# An antibody Fv against the Tir chaperone CesT

The starting design was an antibody Fv that sat across two patches of CesT, a bacterial type III secretion chaperone. Residues are numbered sequentially along each chain.

Target: MNNRKFIFLMRDFIQSVKASGTHFDGNQALVGMYGEIECRIEDGTRVGLPGHLILLISLSKAQLDPVKALELNGSFHLMLDSYIASINNAGYFLVRSFLIPEHTNQLHDYLNETVELVRNLMKEKLI

Starting design: VH: QVQLVQSGAEVKKPGSSVKVSCKASGGTFRDMNIHWVRQAPGQGLEWMGEIVVVYDYPDYNQRFKGRVTITADESTSTAYMELSSLRSEDTAVYYCARELERTPFSYVAIWGQGTLVTVSS VL: DIVMTQTPLSLSVTPGQPASISCRSSQSLENFFSIQMLHWYLQKPGQSPQLLIYEGSNRFSGVPDRFSGSGSGTDFTLKISRVEAEDVGVYYCMQMLNIPYTFGQGTKLEIK

Computed backbone of the complex, before any changes:
Amino acid sequence: MNNRKFIFLMRDFIQSVKASGTHFDGNQALVGMYGEIECRIEDGTRVGLPGHLILLISLSKAQLDPVKALELNGSFHLMLDSYIASINNAGYFLVRSFLIPEHTNQLHDYLNETVELVRNLMKEKLI
Amino acid sequence: QVQLVQSGAEVKKPGSSVKVSCKASGGTFRDMNIHWVRQAPGQGLEWMGEIVVVYDYPDYNQRFKGRVTITADESTSTAYMELSSLRSEDTAVYYCARELERTPFSYVAIWGQGTLVTVSS
Amino acid sequence: DIVMTQTPLSLSVTPGQPASISCRSSQSLENFFSIQMLHWYLQKPGQSPQLLIYEGSNRFSGVPDRFSGSGSGTDFTLKISRVEAEDVGVYYCMQMLNIPYTFGQGTKLEIK
Repeated sequence: MNNRKFIFLMRDFIQSVKASGTHFDGNQALVGMYGEIECRIEDGTRVGLPGHLILLISLSKAQLDPVKALELNGSFHLMLDSYIASINNAGYFLVRSFLIPEHTNQLHDYLNETVELVRNLMKEKLI
Repeated sequence: QVQLVQSGAEVKKPGSSVKVSCKASGGTFRDMNIHWVRQAPGQGLEWMGEIVVVYDYPDYNQRFKGRVTITADESTSTAYMELSSLRSEDTAVYYCARELERTPFSYVAIWGQGTLVTVSS
Repeated sequence: DIVMTQTPLSLSVTPGQPASISCRSSQSLENFFSIQMLHWYLQKPGQSPQLLIYEGSNRFSGVPDRFSGSGSGTDFTLKISRVEAEDVGVYYCMQMLNIPYTFGQGTKLEIK
């Protein structure tokens, strides 16, 4: 059952990102490209984080060593409040959770920050 | 457990519109993604669009751009597909179908019985 | 649009013999979680389509184990180890990776 705040945010946000390729999946998460990075946005209620929004970024194109991933997870200045996880043998993902924002511009800010974080990791060859 | 029951067959004239209903029973309608698929006589299956009910967000096959409207009414647990400016080529059986959830994605598994729409002058 | 191509378009099989249907996509069907977004349906005469195989290789509940799916990326196969009379109908592959979702042309299976 989706959080009502998340529902209203998604109804507004999808209007601002109607670009080709952005869609809701069968678990009613939003999937699409943001800054040339594939992102997935989900209500945290179903994964034990009510009132939170879960952002996933696929790292499947990165050649990532598990030990390196653990070291990165401990580097708060590089990762902020994000972390790398292995999900369902589907490869590695960058995961970030945050309180469901009141407005779509705040969600855009979180997306931009997180995408730039991933880009910086790639640029520095850390992933 | 979940069933989709569609409205009855219709005969329409070219240039008119048709609105097919799809009533869901069982499950929680708000949580459904409802798809519409058509099949012309002797032909294959063609996806027309979907609606994510909780977000009231339809997506359409661009092939039908401007002619298809997909809506949902939570109070009656019913989805609708309206096709306007009908042509003889629109003669087909129209199906609604529902996804079954599986983490992390789902698949279309439950189909309505189909609604024959005949467009003839 | 992702184009789905099925071969053969028609198949006539002696009961008890195997059958194999190919489905090829114009691009990879691997999604965000590396799931193959390819499903197989059977439409028996006069009926709605029914799901056989989801996500490339998973047999849907109630589907006999003589049905199997395999493949990844752009090439997928549905196999029936021993065709029975109840297997007649038209088989479709469907991609659910990108809108618009698309079906193959269908493969009509008949008993000879």

Heavy-chain CDR-H2 lay against the target's helical Ile7, Met10, Arg11 and Ile14 and its strand residues Phe24 and Gln28. Light-chain Phe32 and Phe33 covered a sheet surface around target Arg40, Leu56 and Phe93, while CDR-H3 reached target Asn27 in a loop. All structures and binding effects here were computed, with nothing measured. Each step mutated the parent sequence, meaning the best design up to that point.

## Heavy-chain Val54 to Tyr, light-chain Ile99 to Tyr

These two tyrosines were predicted to destabilize the complex severely, so the parent stayed. Val54 had nestled against target Ile7 and Gln28, its backbone hydrogen-bonded to Arg11, whereas Ile99 only grazed target His23. The variant could not be placed reliably; a ring may have been too bulky for the valine's niche.

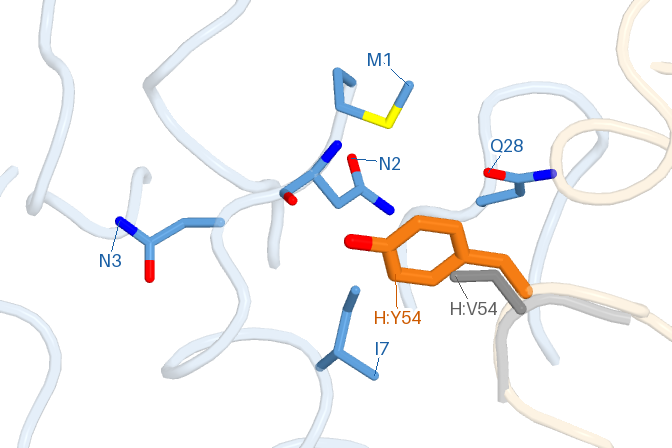
Heavy-chain Val54 to Tyr overlaid on the parent pose near Ile7 and Gln28, with the old side chain gray, the new orange and target residues blue. Here and below, any dashes link polar atoms that lie close in one sampled model; a bond that most other predictions lack is treated as absent in the text.

## Heavy-chain Arg102 to Gly, light-chain Phe32 to Ile

The modelled interface deteriorated sharply with this pair, which was dropped. Arg102 had merely brushed target Asn27, but Phe32 had spread across the target sheet, including Glu38, Arg40, Leu56 and Phe93. No dependable pose emerged, perhaps because the shorter, branched isoleucine could not span that surface.

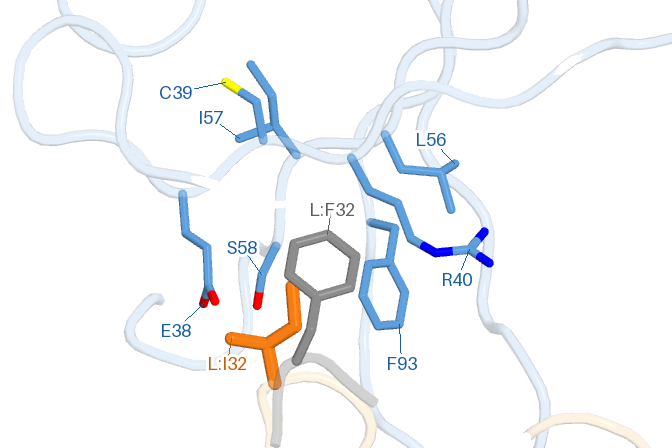
Light-chain Phe32 to Ile, superimposed on the parent pose by target Arg40, Leu56 and Phe93.

## Heavy-chain Tyr57 to Val and Glu101 to Ser

Shrinking both residues had a strongly negative predicted effect, and the parent was retained. Tyr57 had rested on target Ile14 and Phe24, and Glu101 against Asn27. Valine plausibly fell short of that hydrophobic pair, though the variant's contacts were uncertain.

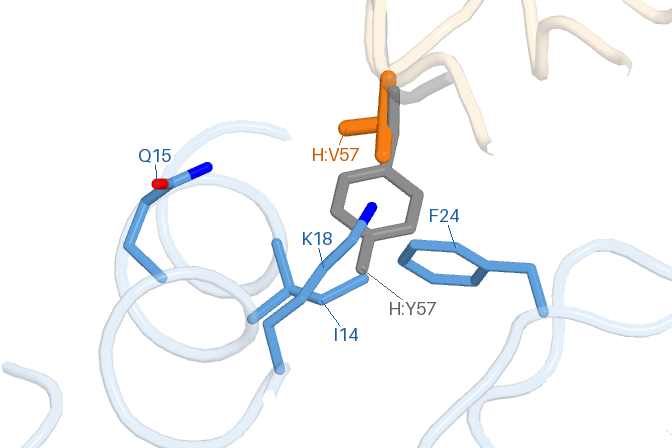
Heavy-chain Tyr57 to Val beside target Ile14, Lys18 and Phe24.

## Heavy-chain Glu99 to Thr and Pro104 to Tyr

These CDR-H3 mutations were predicted to stabilize the complex, and both entered the parent sequence. Tyr104 preserved the proline's backbone hydrogen bond to target Asn27 and added packing against Ile87 and Asn88. Thr99 gave up a marginal contact with target Gly26. Elsewhere, the heavy-chain Arg102 backbone gained a bond to Asn27, while heavy-chain Tyr55 lost one to target Asn2. The added aromatic surface was a likely contributor, although neither mutation was tested alone.

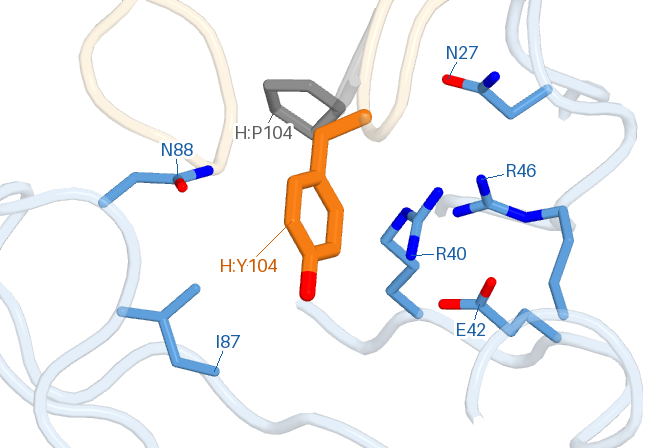
Heavy-chain Pro104 to Tyr among target Asn27, Ile87 and Asn88.

## Heavy-chain Tyr55 to His, light-chain Phe32 to Ser

This step was predicted to diminish binding greatly and was discarded. Tyr55 had lain among target Ile7, Met10, Arg11, Phe24 and Gln28, while Phe32 covered the sheet. Smaller, more polar residues probably weakened both patches at once, and no trustworthy pose remained.

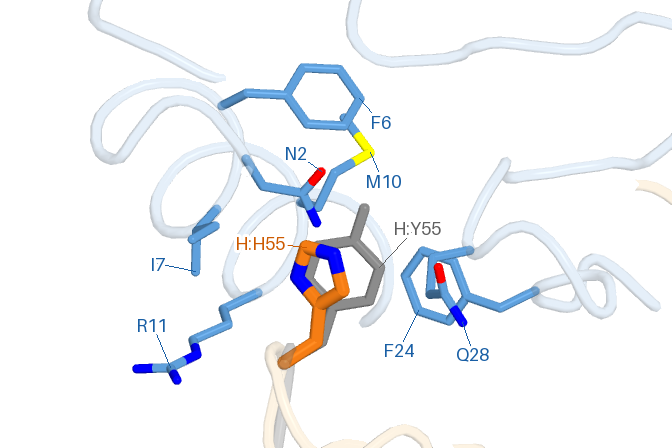
Heavy-chain Tyr55 to His, placed on the parent pose near target Ile7, Met10 and Phe24.

## Heavy-chain Val52 to Ile and Tyr57 to Trp

Enlarging these CDR-H2 residues left predicted binding about the same, so the parent stood. The pose shifted, however. Position 52 moved from target Phe24 to Asn27 and Gln28, and position 57 left Ile14, Lys18 and Phe24 for Asn2, Arg4 and Ile7. Heavy-chain Asn33 exchanged its hydrogen bond to target Asp25 for one to Asn27. Gains and losses apparently cancelled.

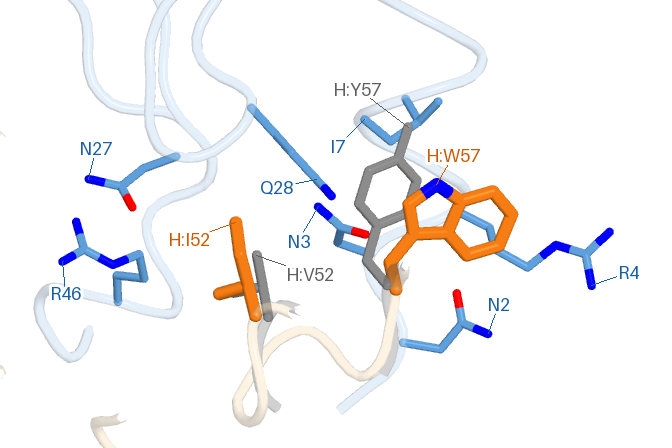
Heavy-chain Tyr57 to Trp and Val52 to Ile near target Arg4, Ile7 and Gln28, with the parent overlaid on the new pose.

## Heavy-chain Val54 to Gln and Thr103 to Tyr

The predicted effect of these larger side chains was heavily negative, and neither was kept. Val54 had touched target Ile7 and Gln28, and the Thr103 backbone had bonded to target Arg46. With no reliable pose, a polar group beside Ile7 and crowding in CDR-H3 both remained possible causes.

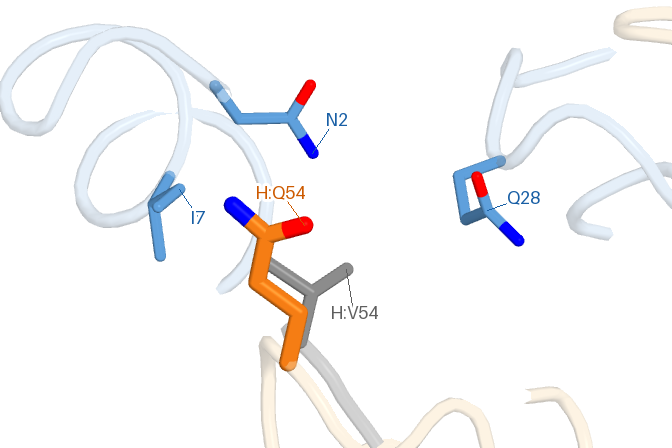
Heavy-chain Val54 to Gln, overlaid on the parent pose by target Asn2, Ile7 and Gln28.

## Heavy-chain Val52 to Ile, light-chain Phe32 to Val

Together these mutations were predicted to destabilize the complex badly, leaving the parent in place. Val52 had contacted target Phe24, and Phe32 the sheet; their replacements could not be located with confidence. Since Ile52 had been tolerated alongside Trp57, suspicion fell mainly on the short valine at light-chain position 32.

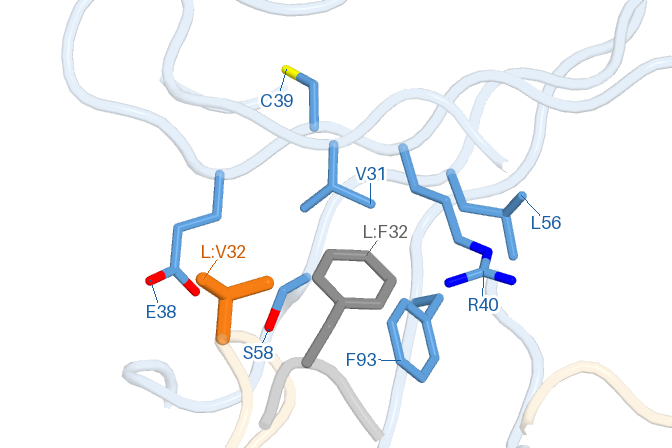
Light-chain Phe32 to Val beside target Glu38, Arg40 and Phe93.

## Light-chain Phe32 to Tyr and Phe33 to Leu

With both phenylalanines replaced, the modelled interface deteriorated drastically, and the variant was set aside. The rings had shared target Arg40, Leu56 and Phe93. Burying a hydroxyl or losing aromatic area could each have been costly, but there was no credible pose to inspect.

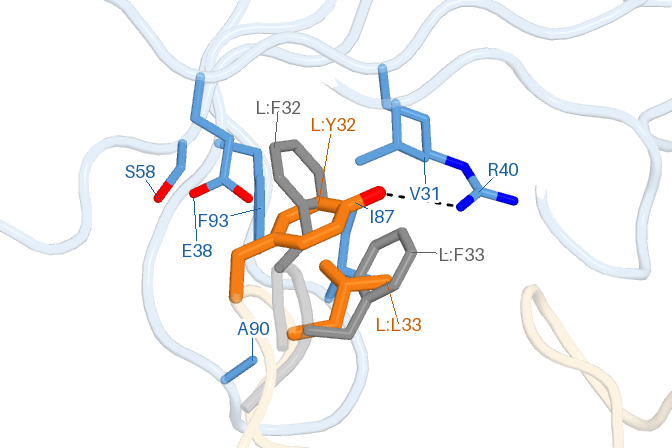
Light-chain Phe32 to Tyr and Phe33 to Leu near target Arg40, Ile87 and Phe93.

## Heavy-chain Asn33 to Ser, light-chain Asn98 to Met

Replacing these asparagines was predicted to diminish binding steeply, so both were retained. Asn33 had hydrogen-bonded to target Gln28 and the Asp25 backbone, whereas Asn98 hardly reached target His23. The variant's placement was unresolved, but serine was probably too short to bridge the amide's partners.

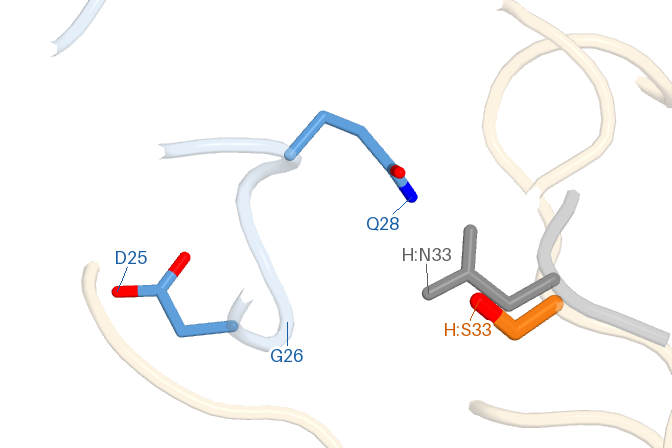
Heavy-chain Asn33 to Ser with target Asp25, Gly26 and Gln28.

## Heavy-chain Thr103 to Gly, light-chain Phe32 to Met

This combination was predicted to boost binding and became the parent sequence. The backbone bond at position 103 switched from target Arg46 to Asn27. In the heavy chain, Glu101 also gained a bond to Asn27 as Arg102 lost its own, and Tyr55 regained target Asn2.

Met32 covered less sheet than phenylalanine but still reached target Arg40, Ser58 and Phe93. Its long, flexible, nonpolar side chain may have fitted where isoleucine, valine, serine and tyrosine did not, while glycine may have let CDR-H3 settle. The two contributions could not be separated.

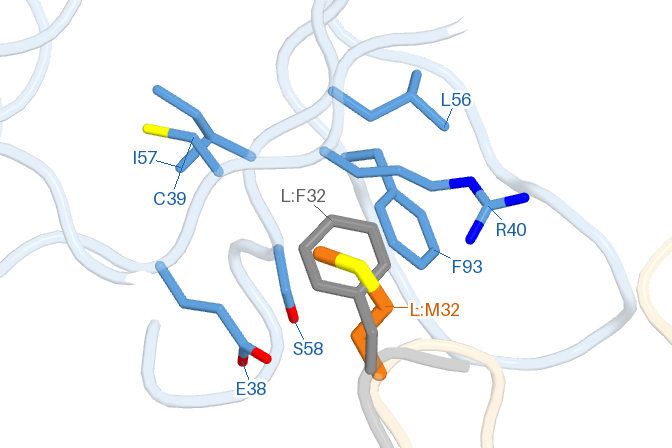
Light-chain Phe32 to Met beside target Arg40, Ser58 and Phe93.

## Heavy-chain Tyr57 to Arg and Glu101 to Asp

A large negative predicted effect kept these mutations out of the parent. Tyr57 had covered target Ile14 and Phe24, while Glu101 had bonded to Asn27 and formed a salt bridge with target Arg46. No firm pose was found. Arginine may have suited the hydrophobic patch poorly, and aspartate may have misplaced the negative charge.

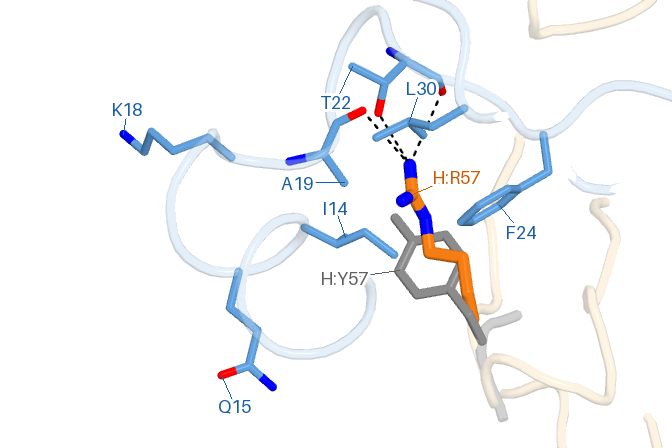
Heavy-chain Tyr57 to Arg near target Ile14, Lys18 and Phe24.

## Heavy-chain Val52 to Trp and Asp59 to Tyr

Adding these aromatics was predicted to destabilize the complex profoundly, and they were not carried forward. Val52 had fitted against target Phe24 and Gln28, while Asp59 only skimmed His23. Tryptophan likely overfilled the valine's space, though the model was too uncertain to show it.

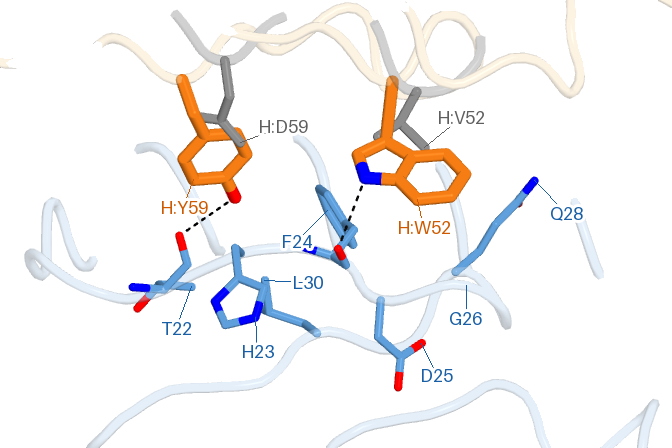
Heavy-chain Val52 to Trp and Asp59 to Tyr by target His23, Phe24 and Gln28.

## Heavy-chain Arg30 to Phe and Asn33 to Tyr

The modelled interface deteriorated with these CDR-H1 mutations, and the parent held. Phe30 removed a positive charge near target Arg11 and met Ile7. Tyr33 lay against target Phe24 and bonded to the Asp25 and Gln28 backbones. Those contacts looked favorable and did not explain the result. The cost may have arisen nearby, where heavy-chain Val52 lost its contact with Gln28 and heavy-chain Glu101 its bond to Asn27.

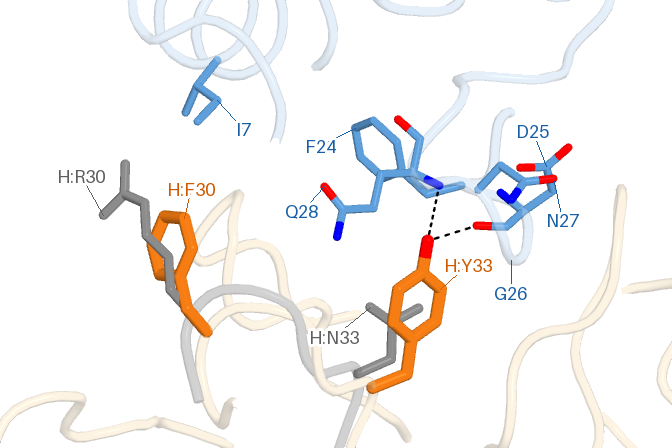
Heavy-chain Asn33 to Tyr and Arg30 to Phe among target Ile7, Phe24, Asp25 and Gln28.

## Heavy-chain Tyr55 to Trp and Tyr57 to Phe

These aromatic exchanges were predicted to diminish binding severely and were rejected. Tyr55 had combined packing on target Ile7, Met10 and Phe24 with hydrogen bonds to Asn2 and the Gln28 backbone; Tyr57 had leaned on Ile14 and Phe24. The new arrangement was unclear, but tryptophan perhaps could not reproduce Tyr55's fit.

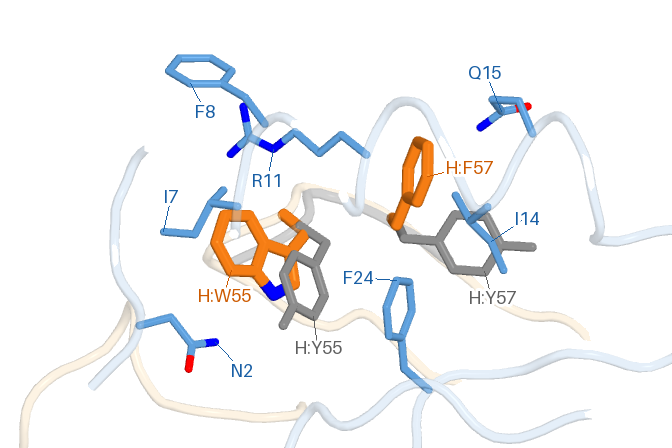
Heavy-chain Tyr55 to Trp and Tyr57 to Phe, superimposed on the parent pose near target Ile7, Ile14 and Phe24.

## Heavy-chain Glu101 to Ser and Phe105 to Gly

The modelled interface improved with these smaller residues, and both joined the parent sequence. Ser101 surrendered the salt bridge to target Arg46, but kept a hydrogen bond to Asn27 and added one to the Gly26 backbone. Position 105 only brushed Asn27 before and after, while light-chain Phe33 gained packing on target Asn88. Less bulk may have let CDR-H3 fit the target loop more closely. The result also suggested that Val57 caused the earlier setback involving Ser101, although the parent differed.

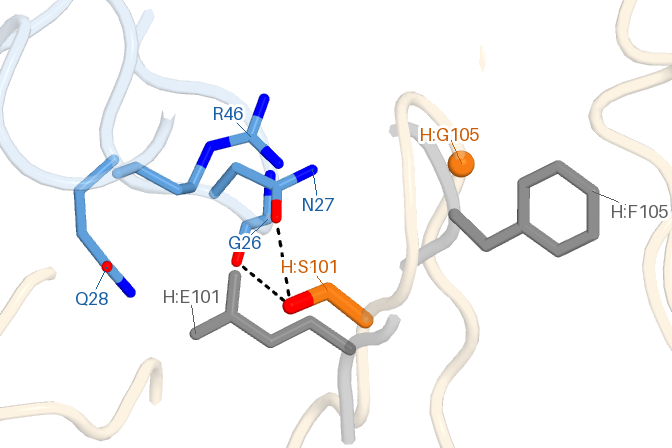
Heavy-chain Glu101 to Ser and Phe105 to Gly beside target Gly26, Asn27 and Arg46.

## Heavy-chain Glu50 to Trp, light-chain Phe33 to Gln

Here the predicted effect was negative, and the parent was unchanged. Trp50 turned a glancing contact with target Phe24 into packing along Phe24, Asp25 and Gly26, but heavy-chain Val52 lost Phe24 and heavy-chain Ser101 its bond to Asn27. Gln33 kept target Ile87 and a backbone bond to Asn88 while losing Arg40, Leu56 and Phe93. The new packing apparently did not repay those losses.

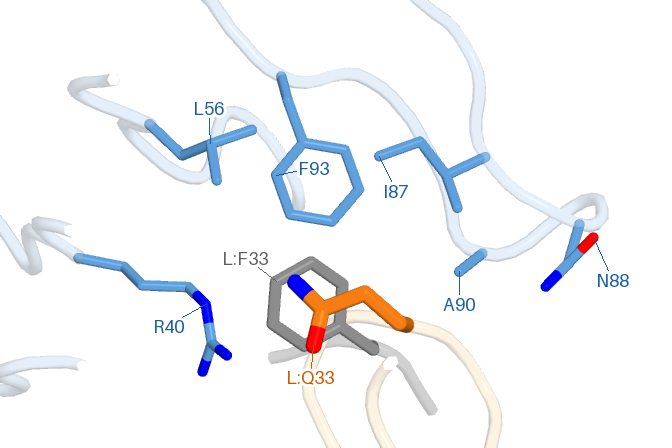
Light-chain Phe33 to Gln near target Leu56, Ile87, Asn88 and Phe93.

## The best design and what the predictions favored

The highest-ranked design was: VH: QVQLVQSGAEVKKPGSSVKVSCKASGGTFRDMNIHWVRQAPGQGLEWMGEIVVVYDYPDYNQRFKGRVTITADESTSTAYMELSSLRSEDTAVYYCARTLSRGYGSYVAIWGQGTLVTVSS VL: DIVMTQTPLSLSVTPGQPASISCRSSQSLENMFSIQMLHWYLQKPGQSPQLLIYEGSNRFSGVPDRFSGSGSGTDFTLKISRVEAEDVGVYYCMQMLNIPYTFGQGTKLEIK

It carried heavy-chain Glu99 to Thr, Glu101 to Ser, Thr103 to Gly, Pro104 to Tyr and Phe105 to Gly, plus light-chain Phe32 to Met. Together they were predicted to boost binding greatly over the start.

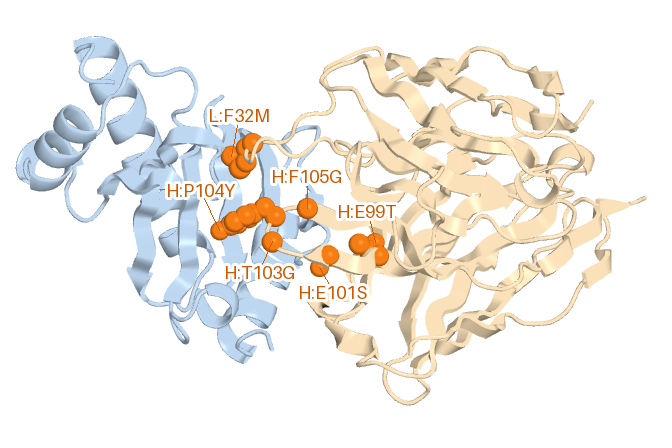
The final complex, with CesT pale blue, the Fv pale orange and the mutated side chains as orange spheres.

Because mutations came in pairs, single-position preferences remained inferences. In the heavy chain, the predictions favored compact valines at 52 and 54 and tyrosines at 55 and 57 against the target's hydrophobic helix face and Phe24, with Asn33 bridging target Asp25 and Gln28. In CDR-H3 they favored small residues that hydrogen-bonded to target Gly26 and Asn27, and a tyrosine at 104 reaching Ile87 and Asn88. On the target sheet, they favored methionine or phenylalanine at light-chain 32 beside phenylalanine at 33.

The changes to avoid, by these predictions, were much larger residues at heavy-chain 52 or 54, replacement of heavy-chain Asn33 or Tyr55, nonaromatic residues at heavy-chain 57, and short, branched or polar substitutes at light-chain 32 and 33.